# Designing a minibinder against ribosomal protein uS8

The target is uS8, a protein of the small ribosomal subunit, from Spirochaetota. The site centers on its strand residues Thr72 to Arg76, Val101, Val124, Phe127 and Leu129, bordered by loops bearing Ile77, Ser78, Pro92 and Tyr98.

Target sequence: MANIDTISDSLTIIRNACAVKHQKAKIKHSKIMENIVNILKQEGYIEDFSVENKKNIIINLKYDLKKNSVITEISRISKSSRREYSSVKKIPRIANGYATVILTTPKGILTGREARKQNVGGEVLCFVL

Starting binder, 63 residues in three helices: SMTLKQFYRMVFDLIDAIQAGQITERQFSEILDRYIDEGLRLFPDKREMLQQIRAFLKSVFVN

This is the structural model for those sequences.
Amino acid sequence: MANIDTISDSLTIIRNACAVKHQKAKIKHSKIMENIVNILKQEGYIEDFSVENKKNIIINLKYDLKKNSVITEISRISKSSRREYSSVKKIPRIANGYATVILTTPKGILTGREARKQNVGGEVLCFVL
Amino acid sequence: SMTLKQFYRMVFDLIDAIQAGQITERQFSEILDRYIDEGLRLFPDKREMLQQIRAFLKSVFVN
């Protein structure tokens, strides 16, 4: 299970760290997870991150003034069977600031907004609130 | 009363259920509609977001 889907394991670590209000979360490094975490920073879900000796990603978690986690929920989307480059029009628009869809595409790991802007389809990796 | 965070957890638990094969696509769609309808009642200021979440999740899991 953990050895089969390391993205799901990493997202669970982040979600659990947010739930207990830790300052940082530490996940195993992978290029995919580094790209996902970079999107989380760009979209404002985390304060920052750094890569520790190419082994770990150290994530500085973000909280609002009432100490609630900015990441409300984050989940791996693993049932997506749409490996064909689905039309970008099939992915419903979610306005910036509401939620973020993260996809793997021929042009890299992108948000749903970025994928639509670049007119590419892809496989949904995770969904973040 | 139920908080927005608790409501989102319920929706995400539903995502986990369909991915685990515990419910069918039809069941997912029906339960999601009930959850979103209740969310629209409880959190009217989130109406657009909840409708977009419903549309997105159906596009991913319901064919």

All structures and binding outcomes here come from computation, not measurement. Each round mutates the reference, meaning the best binder so far.

## Helix 1 and the target's exposed strand

Round 1. What does Ile15→Gln/Leu40→Glu do? Binder Ile15 grazes target Ser75, Ile77 and Phe127, while Leu40 in helix 2 has no steady target contact.

Result: Predicted affinity is far lower, and no reliable pose emerges. A charge at position 40 may disturb the binder's fold, though the two mutations are not separated here.

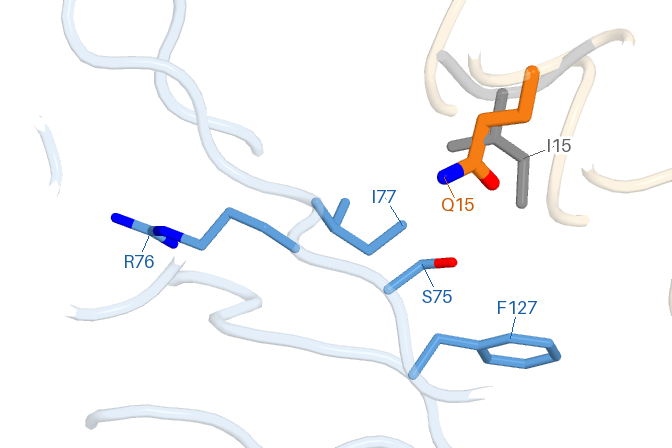
Ile15→Gln near target Ser75, Arg76, Ile77 and Phe127, with the old side chain gray, the new one orange and target residues blue. Dashes in these pictures mark polar contacts in a single prediction; the text goes by what most predictions agree on, which may be fewer bonds.

Round 2. How does Lys5→Arg/Tyr8→Leu/Asp16→Asn fare? In helix 1, Lys5 brushes target Thr72, Tyr8 rests on Thr72 and Leu129, and Asp16 brushes Ser75.

Result: The trio is predicted to boost binding and becomes the reference. In a shifted pose, Arg5 hydrogen-bonds to the backbone of target Ile71 and Thr72, Leu8 meets Glu73, and Asn16 hydrogen-bonds to Lys79. Any of these could contribute.

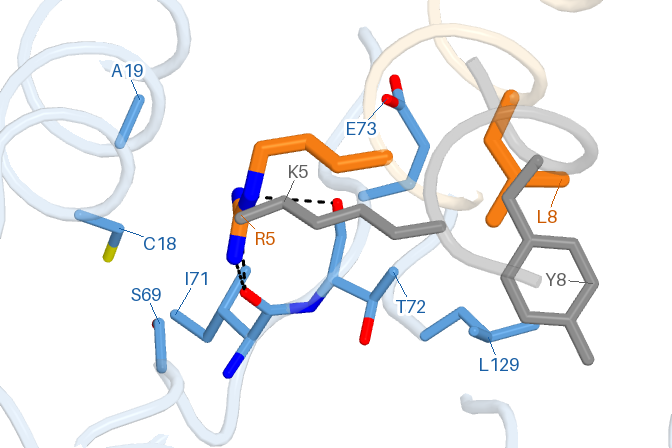
Lys5→Arg/Tyr8→Leu beside target Ala19, Ile71, Thr72, Glu73 and Leu129.

Round 3. What follows from Arg9→Phe? Binder Arg9 forms a salt bridge with target Glu73 but also lies against the like-charged Arg15.

Result: The predicted effect is strongly negative. Phe9 settles on target Thr72, Glu73 and Leu129, the pose moves, and binder Arg5 loses its backbone hydrogen bonds. The salt bridge apparently outweighs the nearby repulsion.

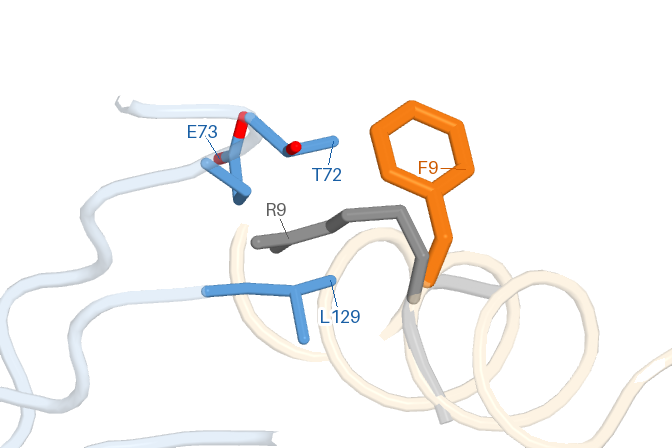
Arg9→Phe by target Thr72, Glu73 and Leu129, with the old binder laid onto the new pose.

Round 4. What about Ile15→Gln/Glu38→Ala? Binder Ile15 now skims target Arg76 and Ile77, and Glu38 in helix 2 makes no lasting target contact.

Result: Predicted affinity is higher, and both mutations are kept. Gln15 hydrogen-bonds to target Ser75 and the backbone of Arg76 and Ser78, while Ala38 stays off the interface. An amide seems suited to this polar edge, which casts suspicion on Glu40 in round 1, although the background differs.

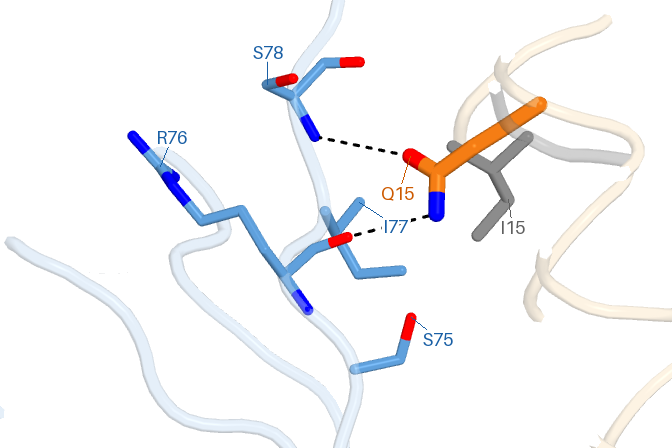
Ile15→Gln alongside target Ser75, Arg76, Ile77 and Ser78.

Round 5. How does the binder respond to Leu8→Phe/Asn16→Asp/Ile53→Leu? Leu8 touches target Glu73, Asn16 has no steady partner now, and Ile53 in helix 3 sits on Phe127 and Leu129.

Result: The set is predicted to diminish binding greatly, leaving no dependable pose. Altered shape at position 8 or 53 could spoil the fit, but the cause is unresolved.

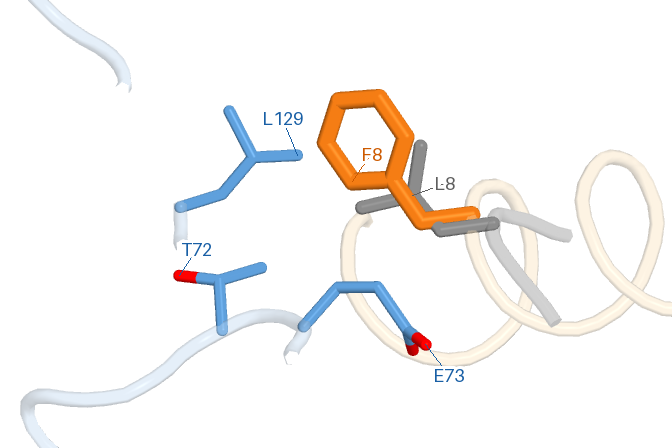
Leu8→Phe near target Thr72, Glu73 and Leu129.

## Both helices and the hydrophobic patch

Round 6. What happens with Val60→Glu? Binder Val60, late in helix 3, leans on target Ile77.

Result: Predicted affinity falls steeply, and the binder finds no convincing placement. A carboxylate is probably a poor substitute for a nonpolar group against isoleucine.

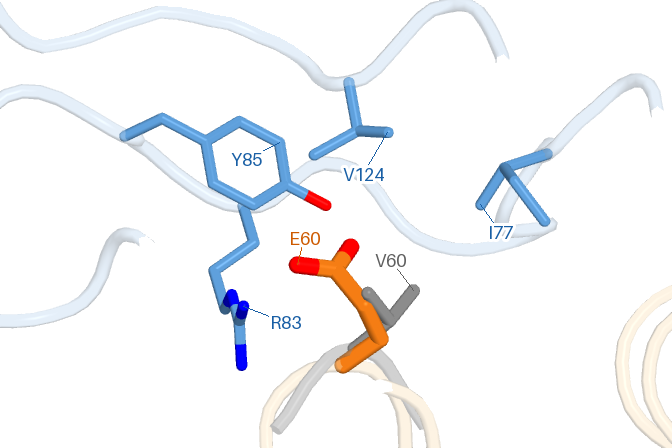
Val60→Glu near target Ile77, Arg83, Tyr85 and Val124, with the variant laid onto the earlier pose.

Round 7. Where does Leu8→Phe/Gln15→Ile lead? Binder Leu8 contacts target Glu73, and Gln15 hydrogen-bonds to Ser75, Arg76 and Ser78.

Result: The predicted effect is large and negative. The pose changes, with Phe8 on target Leu129 and Ile15 only grazing Ser75. Losing the amide's hydrogen bonds plausibly matters, though Phe8 may share responsibility.

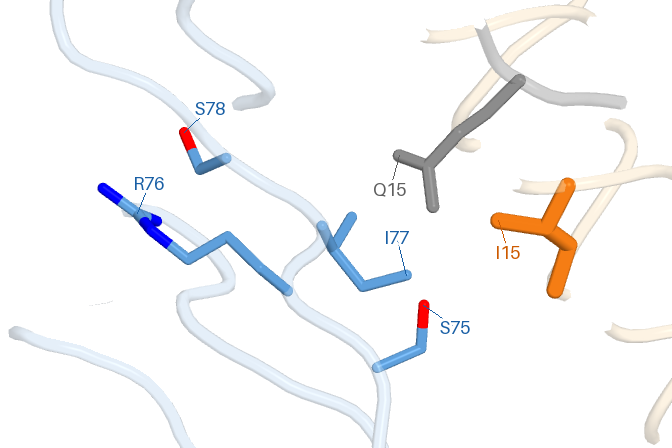
Gln15→Ile beside target Ser75, Arg76, Ile77 and Ser78.

Round 8. What comes of Arg9→Asp/Glu48→Leu/Met49→Leu? Binder Arg9 pairs with target Glu73, while in helix 3 Glu48 touches Tyr98 and Met49 touches Leu129.

Result: Predicted affinity is much lower, with no trustworthy pose. Asp9 would replace the salt bridge with repulsion from target Glu73, a likely but unisolated cause.

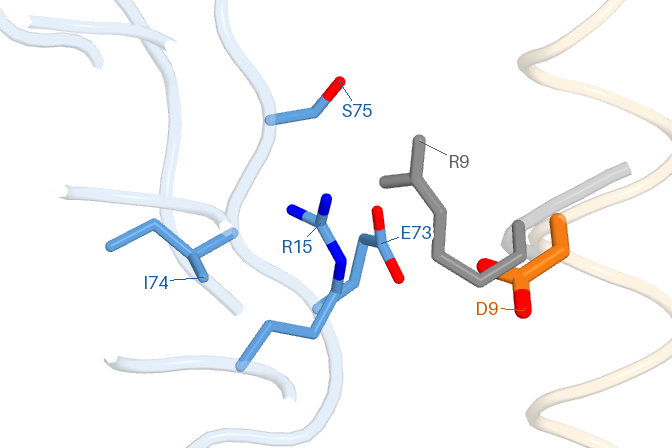
Arg9→Asp near target Arg15, Glu73, Ile74 and Ser75.

Round 9. How does Phe56→Leu/Val60→Ala/Asn63→Gln turn out? Binder Phe56 nestles among target Ile77, Pro92, Val101 and Phe127, Val60 meets Ile77, and the terminal Asn63 brushes Lys79.

Result: The combination is predicted to diminish binding. Leu56 stays in the patch, trading target Val101 for Val124, but Ala60 only skims Ile77 and Gln63 has no steady contact. The smaller side chains probably cover this nonpolar surface less fully.

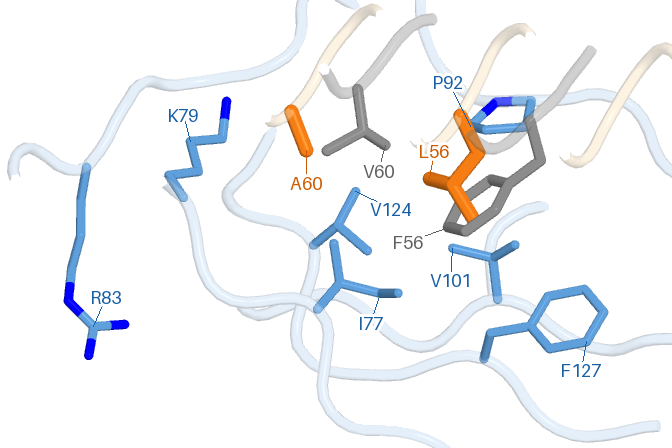
Phe56→Leu/Val60→Ala among target Ile77, Pro92, Val101, Val124 and Phe127.

Round 10. What does Leu57→Tyr change? Binder Leu57, in helix 3, has no persistent target contact in the reference.

Result: The predicted effect is severely negative, and no credible pose remains. Contacts do not explain this, though the larger ring might crowd the binder's core or the interface.

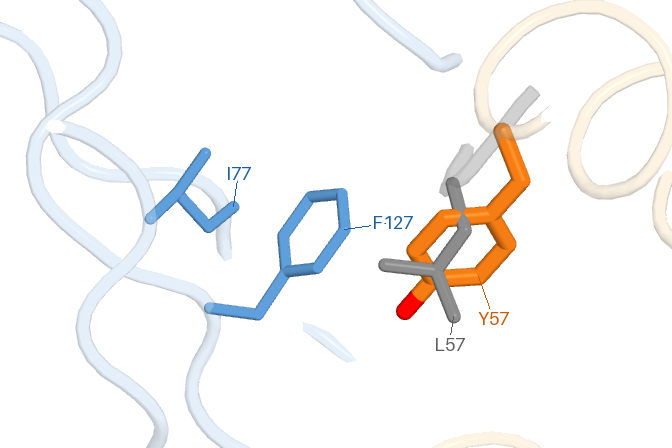
Leu57→Tyr near target Ile77 and Phe127.

## The flanks at target Thr72 and Tyr98

Round 11. What is the effect of Leu8→Lys/Glu48→Asp? Binder Leu8 lies against target Glu73, and Glu48 against Tyr98.

Result: The pair is predicted to diminish binding sharply, with no reliable pose. Lysine might seem a natural partner for Glu73, but position 8 may need nonpolar packing instead. The shorter Asp48 could also contribute.

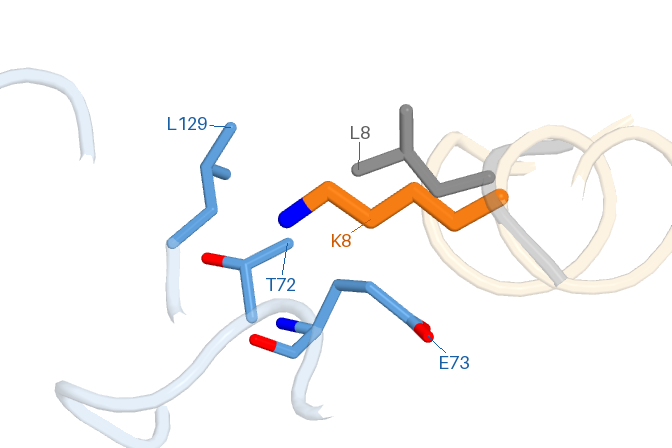
Leu8→Lys near target Thr72, Glu73 and Leu129, with the variant laid onto the earlier pose.

Round 12. And Glu48→Tyr, at the binder position resting on target Tyr98?

Result: Predicted affinity is essentially unchanged, so the reference stands. Tyr48 touches target Ala95 as well as Tyr98, suggesting that extra contact at this rim adds little.

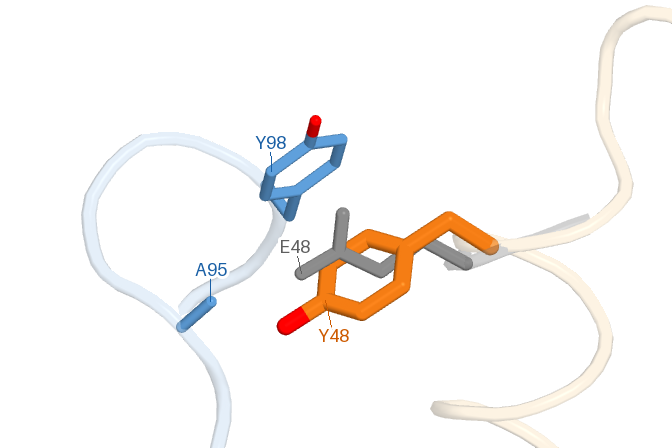
Glu48→Tyr beside target Ala95 and Tyr98.

Round 13. How does Leu4→Tyr fare? Binder Leu4, early in helix 1, sits against target Thr72.

Result: This mutation is predicted to boost binding and joins the reference. Tyr4 keeps the Thr72 contact, perhaps covering it more broadly. Binder Arg5 swaps its backbone hydrogen bond from target Thr72 to Ser69, and binder Met49 reaches target Ala99, so the benefit may be partly indirect.

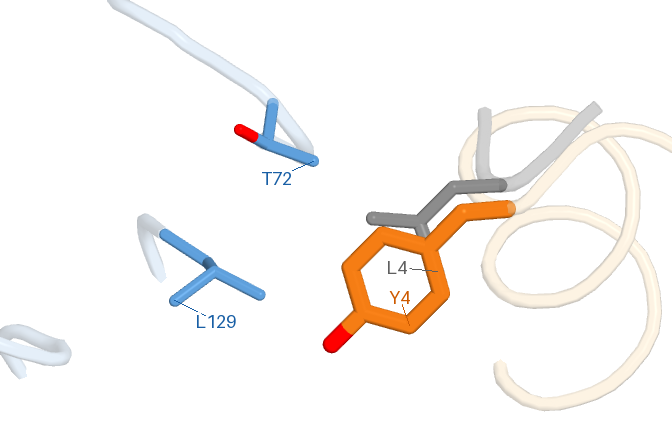
Leu4→Tyr near target Thr72 and Leu129.

Round 14. What follows from Arg5→Glu/Glu25→Lys/Phe61→Val? Binder Arg5 hydrogen-bonds to the backbone of target Ser69 and Ile71, Glu25 in helix 2 has no steady target contact, and Phe61 rests on Ile77.

Result: Predicted affinity is far lower, and the pose shifts. Glu5 still touches target Thr72 but cannot donate the arginine's hydrogen bonds, Val61 loses Ile77, and Lys25 remains unengaged. Loosening both ends of the interface is a plausible explanation.

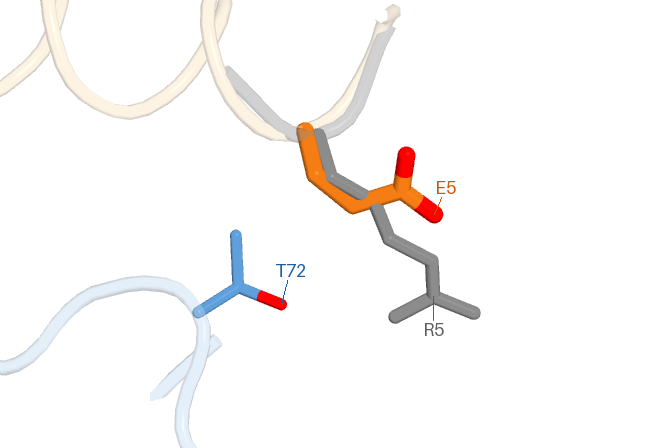
Arg5→Glu by target Thr72, with the old binder laid onto the new pose.

## Around target Glu73 and Ile77

Round 15. What does Leu8→Gln do alone, where binder Leu8 contacts target Glu73?

Result: The predicted effect is strongly negative, with no dependable pose. Despite its acidic neighbor, this position seems to prefer a nonpolar side chain, consistent with the lysine in round 11.

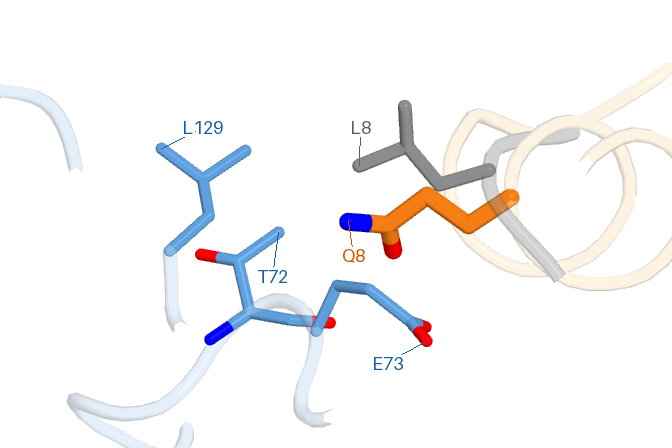
Leu8→Gln near target Thr72, Glu73 and Leu129, with the variant laid onto the earlier pose.

Round 16. What about Val60→Gly, where binder Val60 meets target Ile77?

Result: Predicted affinity drops heavily, and no convincing complex forms. Glycine offers no side chain for packing and may also destabilize the helix end.

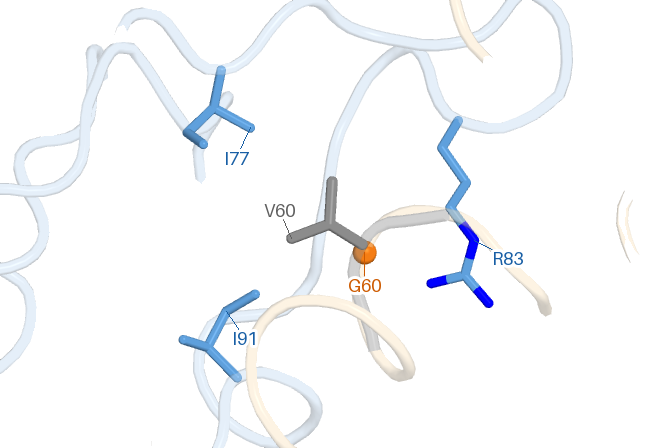
Val60→Gly near target Ile77, Arg83 and Ile91, with the variant laid onto the earlier pose.

Round 17. How does Leu8→Thr/Arg9→Glu/Asn63→Glu turn out? Binder Leu8 touches target Glu73, Arg9 forms a salt bridge with it, and Asn63 grazes Arg83.

Result: Together they are predicted to diminish binding greatly, and the placement is unreliable. A polar residue at 8 and an acid at 9 both echo earlier losses, so either could be responsible.

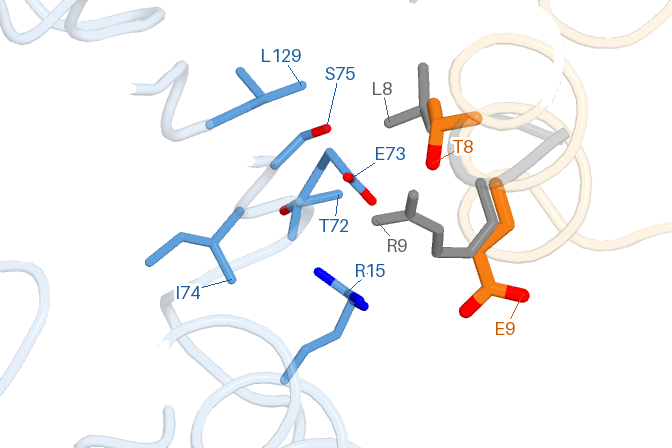
Leu8→Thr/Arg9→Glu near target Arg15, Thr72, Glu73 and Leu129, with the variant laid onto the earlier pose.

Round 18. What happens with Phe12→Tyr/Ala55→Trp/Val60→Ile? Binder Phe12 spans target Glu73, Ser75, Ile77 and Phe127, Ala55 has no steady partner, and Val60 touches Ile77.

Result: Predicted affinity is much lower, without a credible pose. All three mutations add bulk, which may overcrowd the interface, but none is tested alone.

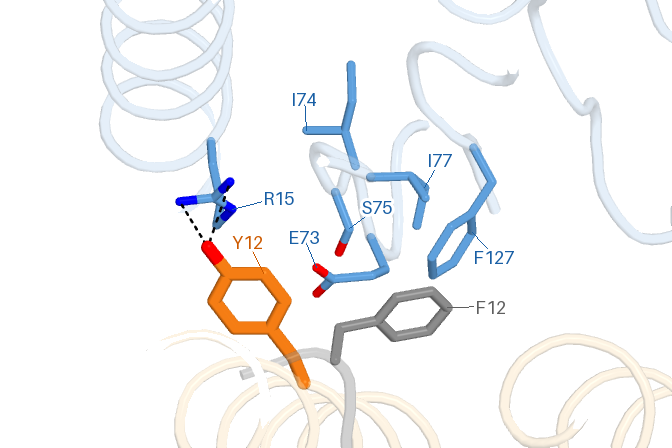
Phe12→Tyr among target Glu73, Ser75, Ile77 and Phe127.

Round 19. Where does Gln19→Met/Phe61→Trp/Val62→Gln lead? Binder Gln19 hydrogen-bonds to target Ser78, Phe61 lies on Ile77, and Val62 in the tail has no lasting contact.

Result: The predicted effect is large and negative. Met19 touches target Ser78 without the hydrogen bond, Trp61 leaves Ile77 for Ser78 and Lys79, and Gln62 finds no partner. Either lost interaction could account for it.

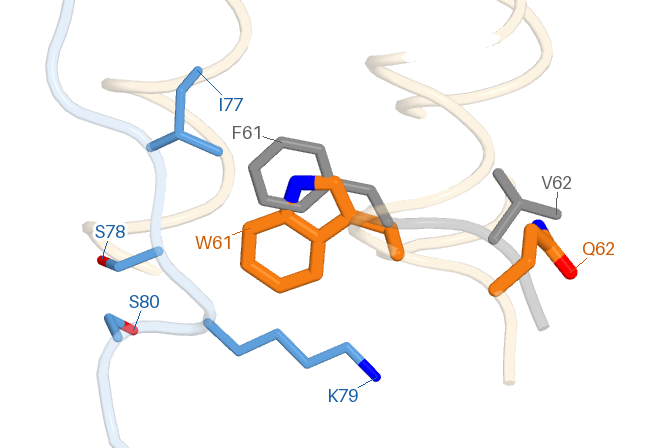
Phe61→Trp/Val62→Gln near target Ile77, Ser78, Lys79 and Ser80.

## The whole interface

The best design is the round 13 reference, carrying Leu4→Tyr/Lys5→Arg/Tyr8→Leu/Ile15→Gln/Asp16→Asn/Glu38→Ala. Its predicted affinity is far higher than the starting binder's, and its interface is modelled with confidence.

Final sequence: SMTYRQFLRMVFDLQNAIQAGQITERQFSEILDRYIDAGLRLFPDKREMLQQIRAFLKSVFVN

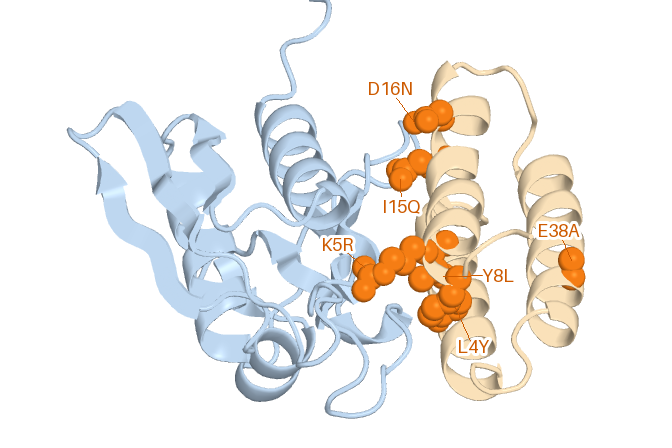
The final complex, with the target pale blue, the binder pale orange and side chains that differ from the start as orange spheres.

The predictions favor a nonpolar center, with binder Phe12, Ile53, Phe56, Val60 and Phe61 covering the patch around target Ile77 and Phe127, and Met49 reaching Tyr98 and Leu129. Along the target's strand, they favor Tyr4 on Thr72, Leu8 against Glu73, and Arg9 for the salt bridge. Binder Arg5, Gln15 and Gln19 supply hydrogen bonds at either end of that strand, though their support comes from combined mutations. Binder position 48 accepts glutamate or tyrosine.

The predictions argue against polar residues at binder position 8, removing the positive charge at 9, tyrosine at 57, and glutamate or glycine at 60.